# Mutations in a minibinder against molybdenum cofactor biosynthesis protein E

The target is molybdenum cofactor biosynthesis protein E from Lactobacillaceae.

Target sequence: MSLIKITDQPINTDELTKSLIHPEFGGVDIFIGNIRKFTDEIETEKIEYTTYKKMAEKEMQKLADKVLAKGMDVVMVHRVGELKLADVAVFIGVAAPHRAEAFENCQFLIDQLKETVPIWKKEYDKDKIRWGGLGE

Starting binder sequence: QKNDEELLKAFKKILKKYPEEVKEALRFALEDDDATEDDVVMAVMAVLYKKFPKNGMSPEELMKLFSEAPDELLKLIFEVVKQ

A model of the two together, with the target as the first chain:
């Protein structure tokens, strides 16, 4: 079972976490990415995410299908639009029979999402604007 | 930093190098009844994402151009495909 979504609404982490709890799975691993204030000496004020929703969801589903084929459940939700400090930008969760599989596949999903899914960000820092994709 | 006119010329030049990828991106977006004009441009940007830096247009320059002149990018995409 998978839940793959691009949303312009706040991510409900409690609801998504509950959706991953099933009797078949003994391990759930979750990655939450949020907007942080400092990257080294750079002070970020907000981030705007932009994507073509259907194309991004198609690419996210391709990643999820690789994990689903191993008999696990997957949640991948990325928020778009303007996000402020501490807002949750991405939720990735994997439910697996055992914890080692949950850890491995959750890391695979976040790493591949940042490398392959076309979501762009505009970072409004205190002194400048930076532009890039998720892995930049 | 290149000005917008130079960036538009570079964008068009890169599109002309990868016509099949542009057509593939357009096919996906144009078959989507809900796709906006910005979605069409973003589809092309996505399929060529790694090609732009190899041809002298950074991700930062590309996103700035999309933010400031999305209609001009769309126009250039259709000009390239019609040829």
């Amino acid at each position: 079972m998978s839940l793959i979504k691009i949303t312009d609404q706040p991510i409900n982490t409690d609801e998504l976490t509950k959706s991953l709890i099933h009797p078949e799975f003994g391990g759930v691993d979750i990655f939450i990415g949020n907007i942080r204030k400092f990257t080294d000496e750079i002070e970020t004020e907000k981030i705007e995410y932009t994507t073509y929703k259907k194309m991004a969801e198609k690419e996210m589903q391709k990643l999820a299908d690789k994990v689903l084929a191993k008999g696990m459940d997957v949640v991948m939700v990325h928020r778009v639009g303007e996000l402020k400090l501490a807002d949750v930008a991405v939720f990735i969760g994997v439910a697996a029979p055992h914890r080692a599989e949950a850890f491995e596949n959750c890391q695979f999903l976040i790493d591949q999402l940042k490398e392959t899914v076309p979501i762009w960000k505009k970072e409004y820092d205190k002194d400048k604007i930076r532009w890039g994709g998720l892995g930049e | 930093q290149k000005n917008d006119e130079e960036l538009l010329k570079a964008f068009k030049k890169i599109l002309k190098k990868y016509p099949e990828e542009v057509k593939e991106a357009l096919r996906f977006a144009l078959e989507d009844d809900d796709a906006t004009e910005d979605d069409v441009v973003m589809a092309v940007m996505a399929v060529l994402y790694k090609k732009f830096p190899k041809n002298g247009m950074s991700p930062e320059e590309l996103m700035k151009l999309f933010s400031e002149a999305p209609d001009e990018l769309l126009k250039l995409i259709f000009e390239v495909v019609k040829q």

All structures and binding outcomes described here are computed predictions, not measurements.

## A29V and P59V

The first candidate places valine at two binder positions: A29 in helix 2, which rests against target Y52, and P59 in helix 4, which meets target E136. It is predicted to bind more tightly than the starting binder and becomes the working design. V29 stays on Y52, while V59 adds target G132 to its contact with E136. The added nonpolar surface may outweigh the loss of binder D34's salt bridge to target K54, though neither valine is tested alone.

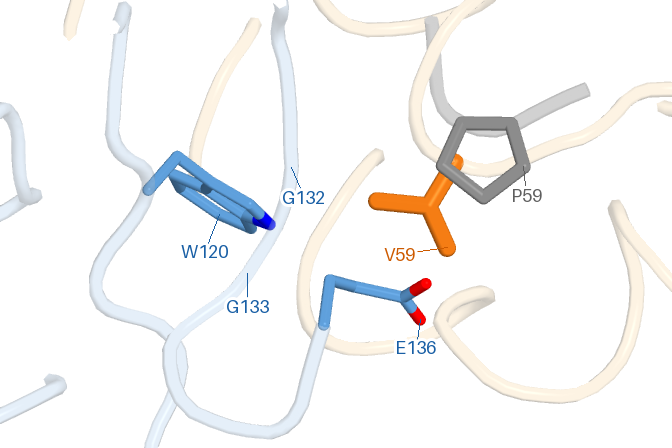
P59V beside target W120, G132, G133 and E136, with the old side chain in gray, the new one in orange and target residues in blue. Here and below, any dashes link polar atoms that lie close in one sampled model; the description keeps to bonds found in a majority of the models.

## F28W and D39L

Binder F28, in helix 2, lies across target Y52, K54, M55 and K58, and D39, in helix 3, touches Y52. Bearing F28W and D39L, the binder is predicted to bind much less strongly, and the working design stands. W28 trades packing against Y52 for a backbone hydrogen bond to it. L39 still touches that tyrosine, but binder V29 and M42 no longer do, suggesting a disturbed fit around its ring.

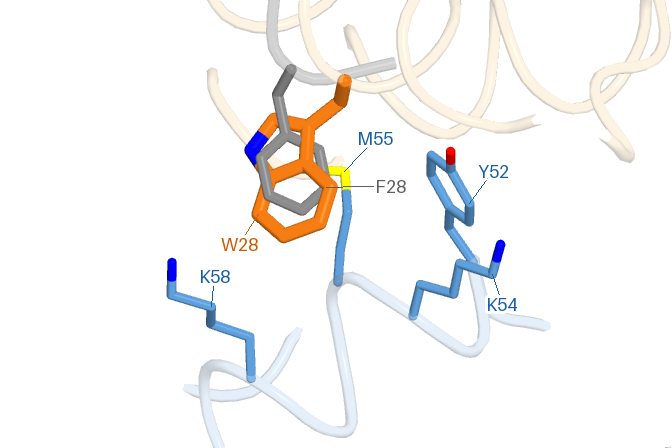
F28W with target Y52, K54, M55 and K58.

## M45I and A46G

In binder helix 3, M45 contacts target W120, and A46 contacts target P118 and W120. The modelled complex with M45I and A46G is tighter than that of the working design, so both mutations are carried forward. I45 retains W120, G46 only grazes the target, and binder Y49 gains a hydrogen bond to the backbone of target E115. Trimming this face may let the helix settle more favorably.

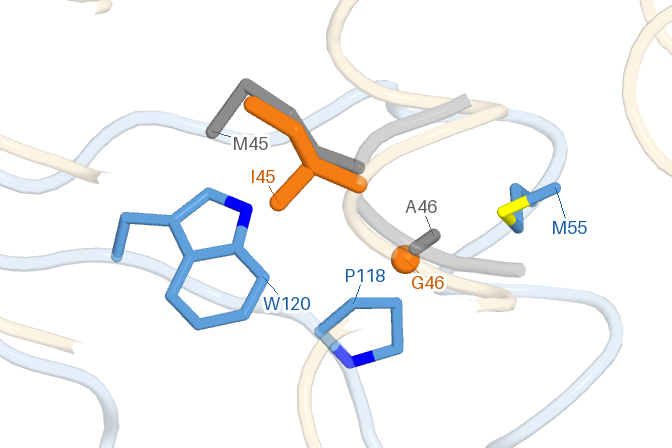
A46G and M45I near target M55, P118 and W120.

## F28L, E60D and S67P

This candidate changes binder F28, on the target's Y52–K58 patch, along with E60 and S67, both in helix 4 against target W131. Together, the mutations severely impair predicted binding and are discarded. L28 no longer reaches target K58, and the shorter D60 scarcely meets W131. P67 keeps its contact, but proline lacks a backbone hydrogen bond donor and may strain the helix.

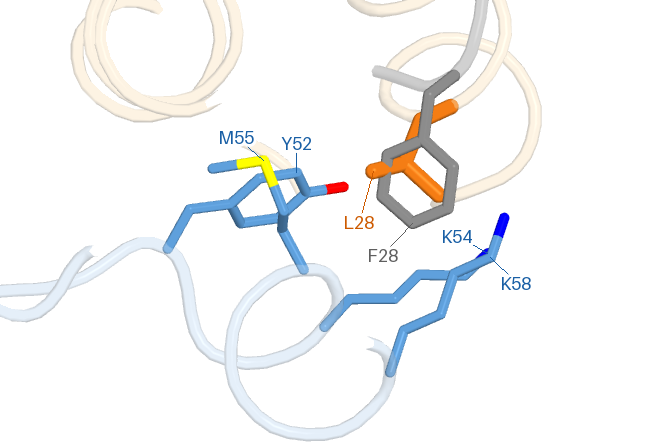
F28L with target Y52, K54, M55 and K58.

## D39E and M63I

Binder D39 sits against target Y52, while M63, in helix 4, spans target W120 and W131. If D39E and M63I are made, predicted binding falls sharply, leaving the working design unchanged. The binder cannot be placed on the target with confidence, so no contacts can explain the loss.

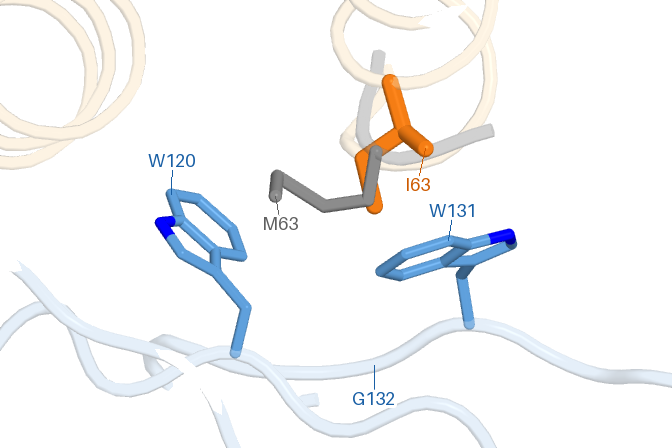
M63I with target W120, W131 and G132.

## D39Q and M63I

M63I, at the target's two tryptophans, is now paired with a neutral glutamine for binder D39, beside target Y52. This candidate should bind far less avidly than the working design, according to the prediction, and is dropped. I63 keeps both tryptophans and adds target G132. Q39 touches Y52, but binder V29 and D32 lose their packing there. A longer residue 39 may disturb its neighbors, although M63I, common to both attempts, could equally be responsible.

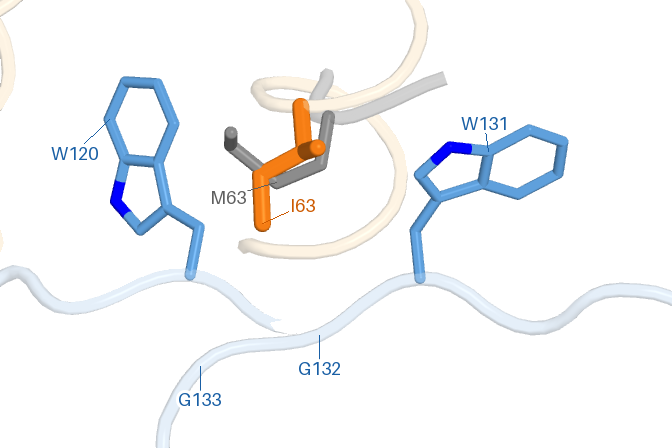
M63I among target W120, W131, G132 and G133.

## A43W and K64Y

Aromatic residues replace binder A43, which faces target Y52 and M55 from helix 3, and K64, which lies on target W131. The prediction flags the pair as much looser than the working design, and neither is retained. W43 extends to target E59, but binder F28 loses Y52 and binder Y49 loses its bond to target E115. Y64 finds no lasting contact. The large indole may be wedging the surfaces apart.

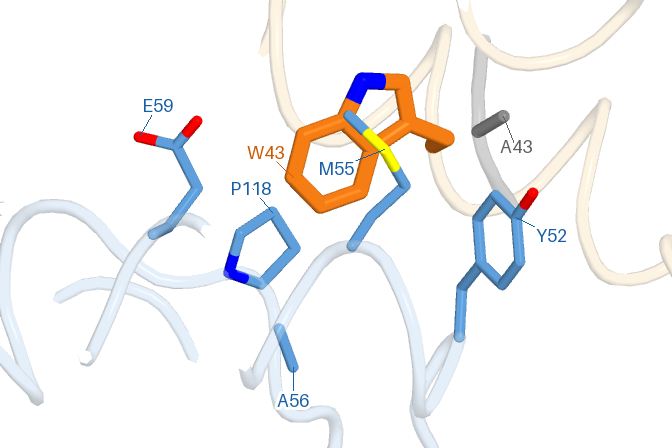
A43W with target Y52, M55, A56, E59 and P118.

## K12R, M42L and E60Q

Binder K12, in helix 1, has no persistent target contact; M42 touches target T51 and Y52, and E60 touches target W131. With K12R, M42L and E60Q, the binder is expected to bind more strongly, and it becomes the working design. R12 remains uninvolved, L42 preserves the methionine's contacts, and Q60 hydrogen bonds to target E136. Binder Y49 adds a bond to the backbone of target T116, and binder V59 gains target W120. Removing a negative charge near E136 plausibly helps, but its share is not isolated.

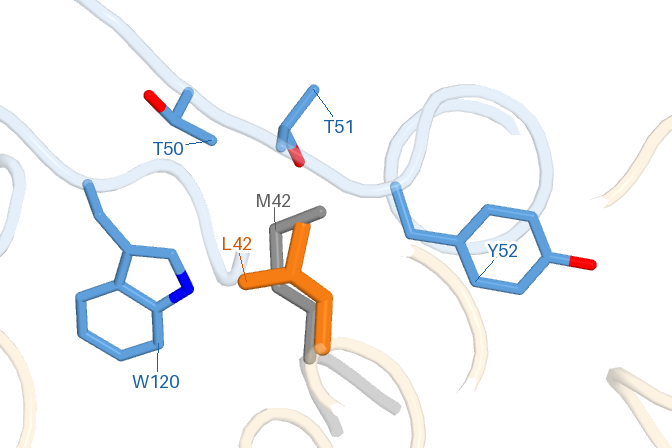
M42L with target T50, T51, Y52 and W120.

## F28R, V29A and Q60F

These mutations alter binder F28 and V29, both against target Y52, and Q60, the partner of target E136. The resulting complex is predicted to be far weaker, so the working design is kept. R28 brings a positive charge close to target K58, and A29 makes only marginal contact with Y52. F60 spreads over target W120, W131, G132 and E136 without the hydrogen bond. That broader packing apparently cannot offset the repulsion and lost contacts.

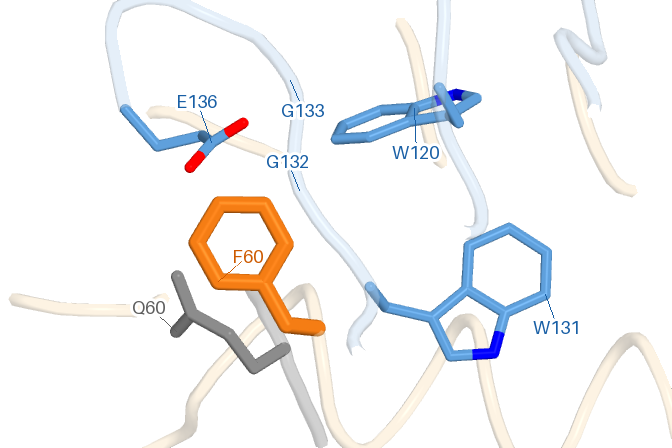
Q60F with target W120, W131, G132, G133 and E136.

## Y49F and S67P

Binder Y49, in helix 3, bonds to the backbone of target E115 and T116 and leans on target W120. Binder S67 bonds to target K122 and touches W131. Introducing Y49F and S67P impairs predicted binding, and both are set aside. F49 lies against target T116, P118 and W120, while P67 hardly reaches W131. Each mutation removes a hydroxyl and the position's hydrogen bonding, a likely source of the loss.

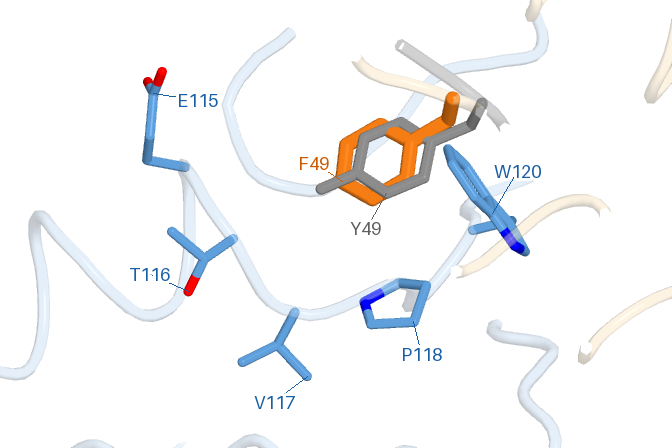
Y49F with target E115, T116, V117, P118 and W120.

## A43N and Y49I

Here asparagine replaces binder A43, on target Y52, and isoleucine replaces Y49, which bonds to the target backbone. These changes send predicted binding steeply down and are not adopted. I49 contacts target W120 and L134 but cannot supply the tyrosine's bonds. N43 touches target Y52 and M55, while binder L42 loses Y52. As with tryptophan, enlarging residue 43 may crowd this site.

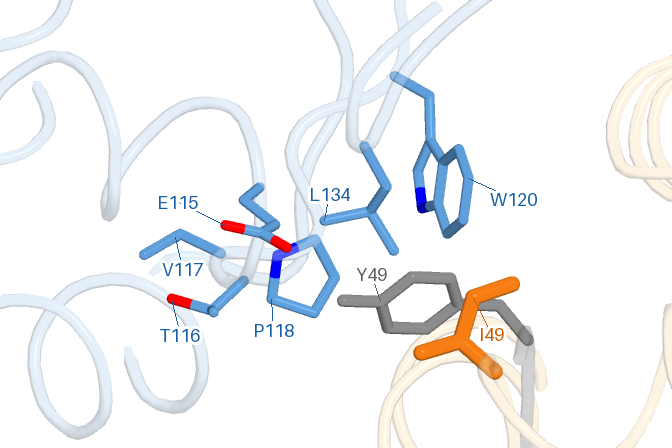
Y49I with target E115, T116, V117, P118, W120 and L134.

## V47I and M63R

Binder V47, in helix 3, only brushes target M55, whereas M63 rests on target W120 and W131. The V47I and M63R candidate is expected to bind much less avidly than the working design, which stays in place. I47 remains peripheral. R63 keeps the tryptophans and bonds to target T50, but binder Y49 loses its backbone bonds and binder K64 leaves W131. Accommodating the arginine may shift the binder.

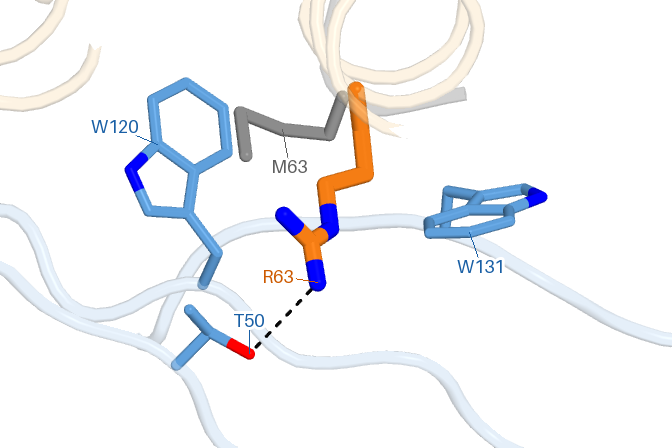
M63R with target T50, W120 and W131.

## V29S and M63K

Polar residues replace binder V29, on target Y52, and M63, on target W120 and W131. This pair is flagged as probably far looser than the working design and is rejected. Both positions keep their partners, and K63 bonds to the backbone of target G132. However, binder Y49 and S67 lose their bonds to target T116 and K122, respectively. Partly burying polar groups against aromatic rings may also be costly.

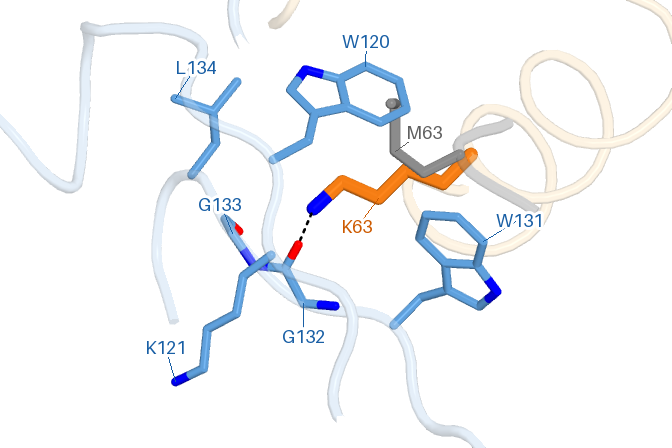
M63K with target W120, K121, W131, G132, G133 and L134.

## D39L, Y49N and Q60L

This candidate changes binder D39, on target Y52, together with Y49 and Q60, which bond to the target's E115–T116 backbone and E136. Bearing these mutations, the binder has much weaker predicted affinity, and the working design is unchanged. L39 retains Y52, but binder L42 loses target T51 and Y52. The short N49 bonds to target W120 instead, and L60 merely grazes target W131. The loss probably reflects damage at several sites.

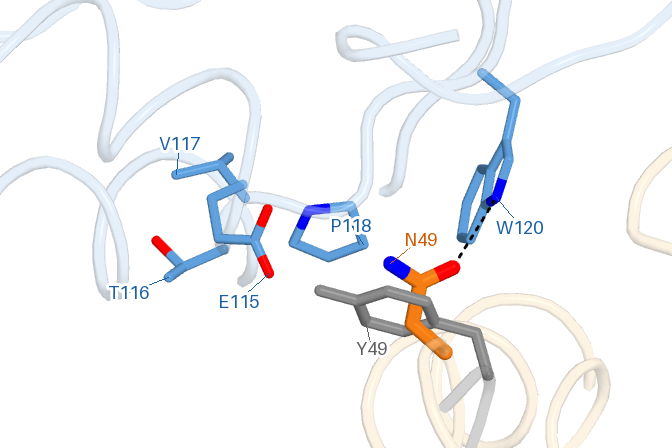
Y49N with target E115, T116, V117, P118 and W120.

## F28W and L42Y

Larger rings replace binder F28, on the target's Y52–K58 patch, and L42, on target T51 and Y52. The computed complex is much looser than that of the working design, and the mutations are abandoned. W28 keeps the phenylalanine's partners, while Y42 bonds to target T50 and reaches W120. Binder Y49, however, loses its backbone bonds and its contact with W120, suggesting that added bulk displaces it.

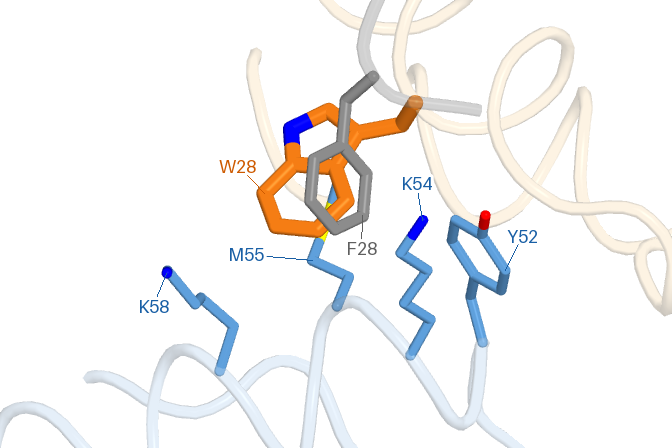
F28W against target Y52, K54, M55 and K58.

## V47L, K50R and M63Y

In binder helix 3, V47 skims target M55 and K50 skims target E115 and T116; M63 lies on the target tryptophans. When introduced, V47L, K50R and M63Y reduce predicted binding, so the working design stands. L47 has no stable contact and R50 stays marginal. Y63 keeps the tryptophans, bonds to target T50 and reaches K121 and K122, yet binder Y49 loses its bond to T116. The ring may be too bulky to leave the surrounding fit intact.

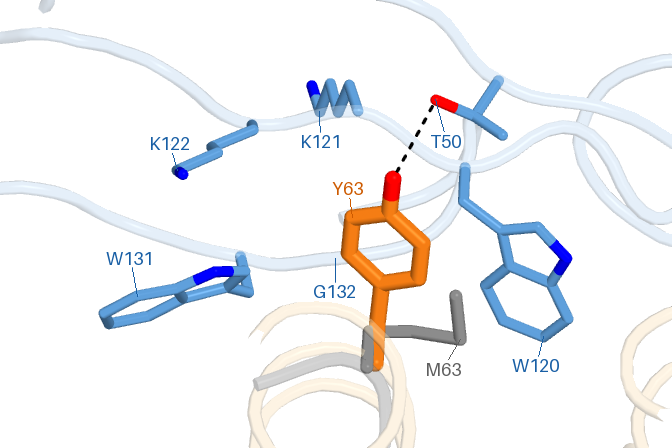
M63Y with target T50, W120, K121, K122, W131 and G132.

## V59K, K64D and S67E

Along binder helix 4, V59 contacts target W120 and G132, K64 contacts target W131, and S67 touches W131 and bonds to target K122. With V59K, K64D and S67E, predicted binding goes down, and none is kept. D64 hydrogen bonds to W131 and E67 forms a salt bridge with K122. These gains apparently fail to repay the lost packing on G132 and W131 and the loss of binder Y49's bond to target T116.

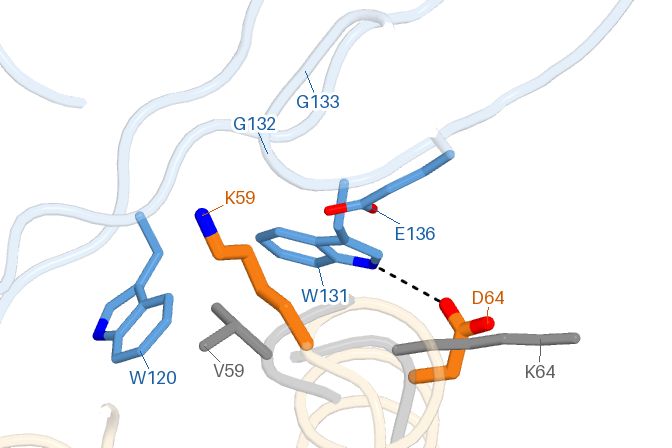
V59K and K64D with target W120, W131, G132, G133 and E136.

## The final design

The best design carries K12R, A29V, M42L, M45I, A46G, P59V and E60Q. It is predicted to bind far better than the starting binder, with a confidently modelled interface.

Final binder sequence: QKNDEELLKAFRKILKKYPEEVKEALRFVLEDDDATEDDVVLAVIGVLYKKFPKNGMSVQELMKLFSEAPDELLKLIFEVVKQ

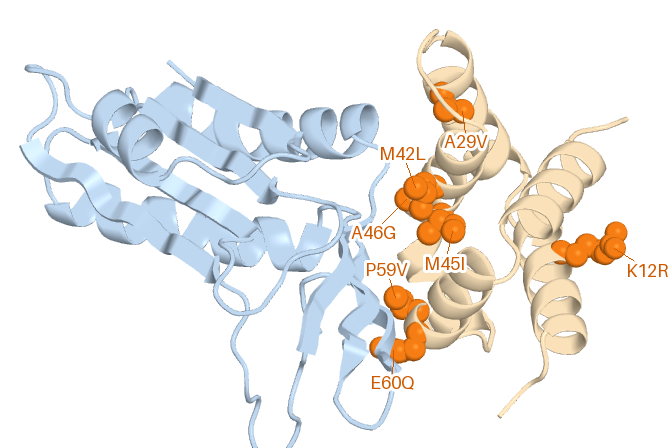
The whole final complex, with the target in pale blue, the binder in pale orange and side chains that differ from the start as orange spheres.

## What the target favors

Because every candidate combines mutations, the preferences at individual positions remain inferences. Around target Y52, the predictions favor a close fit from binder F28, V29, D39, L42 and A43: phenylalanine at 28, compact nonpolar residues at 29 and 42, aspartate at 39 and alanine at 43. Binder D32, never varied, adds a hydrogen bond to Y52 and a salt bridge to target K54.

At target W120 and W131, they favor aliphatic surface from binder I45, V59, M63 and the stem of K64, with glycine accompanying I45 at position 46. Every candidate that replaces the flexible, neutral M63 is predicted to bind less well. The favored polar contacts join binder Y49 to the backbone of target E115 and T116, binder Q60 to target E136, and binder S67 to target K122.

The predictions argue against added bulk around target Y52, positive charge near target K58, proline at binder position 67 and removal of the binder's Y49 hydroxyl. New hydrogen bonds and broader packing repeatedly accompany weaker predicted binding when they come at the expense of these established contacts.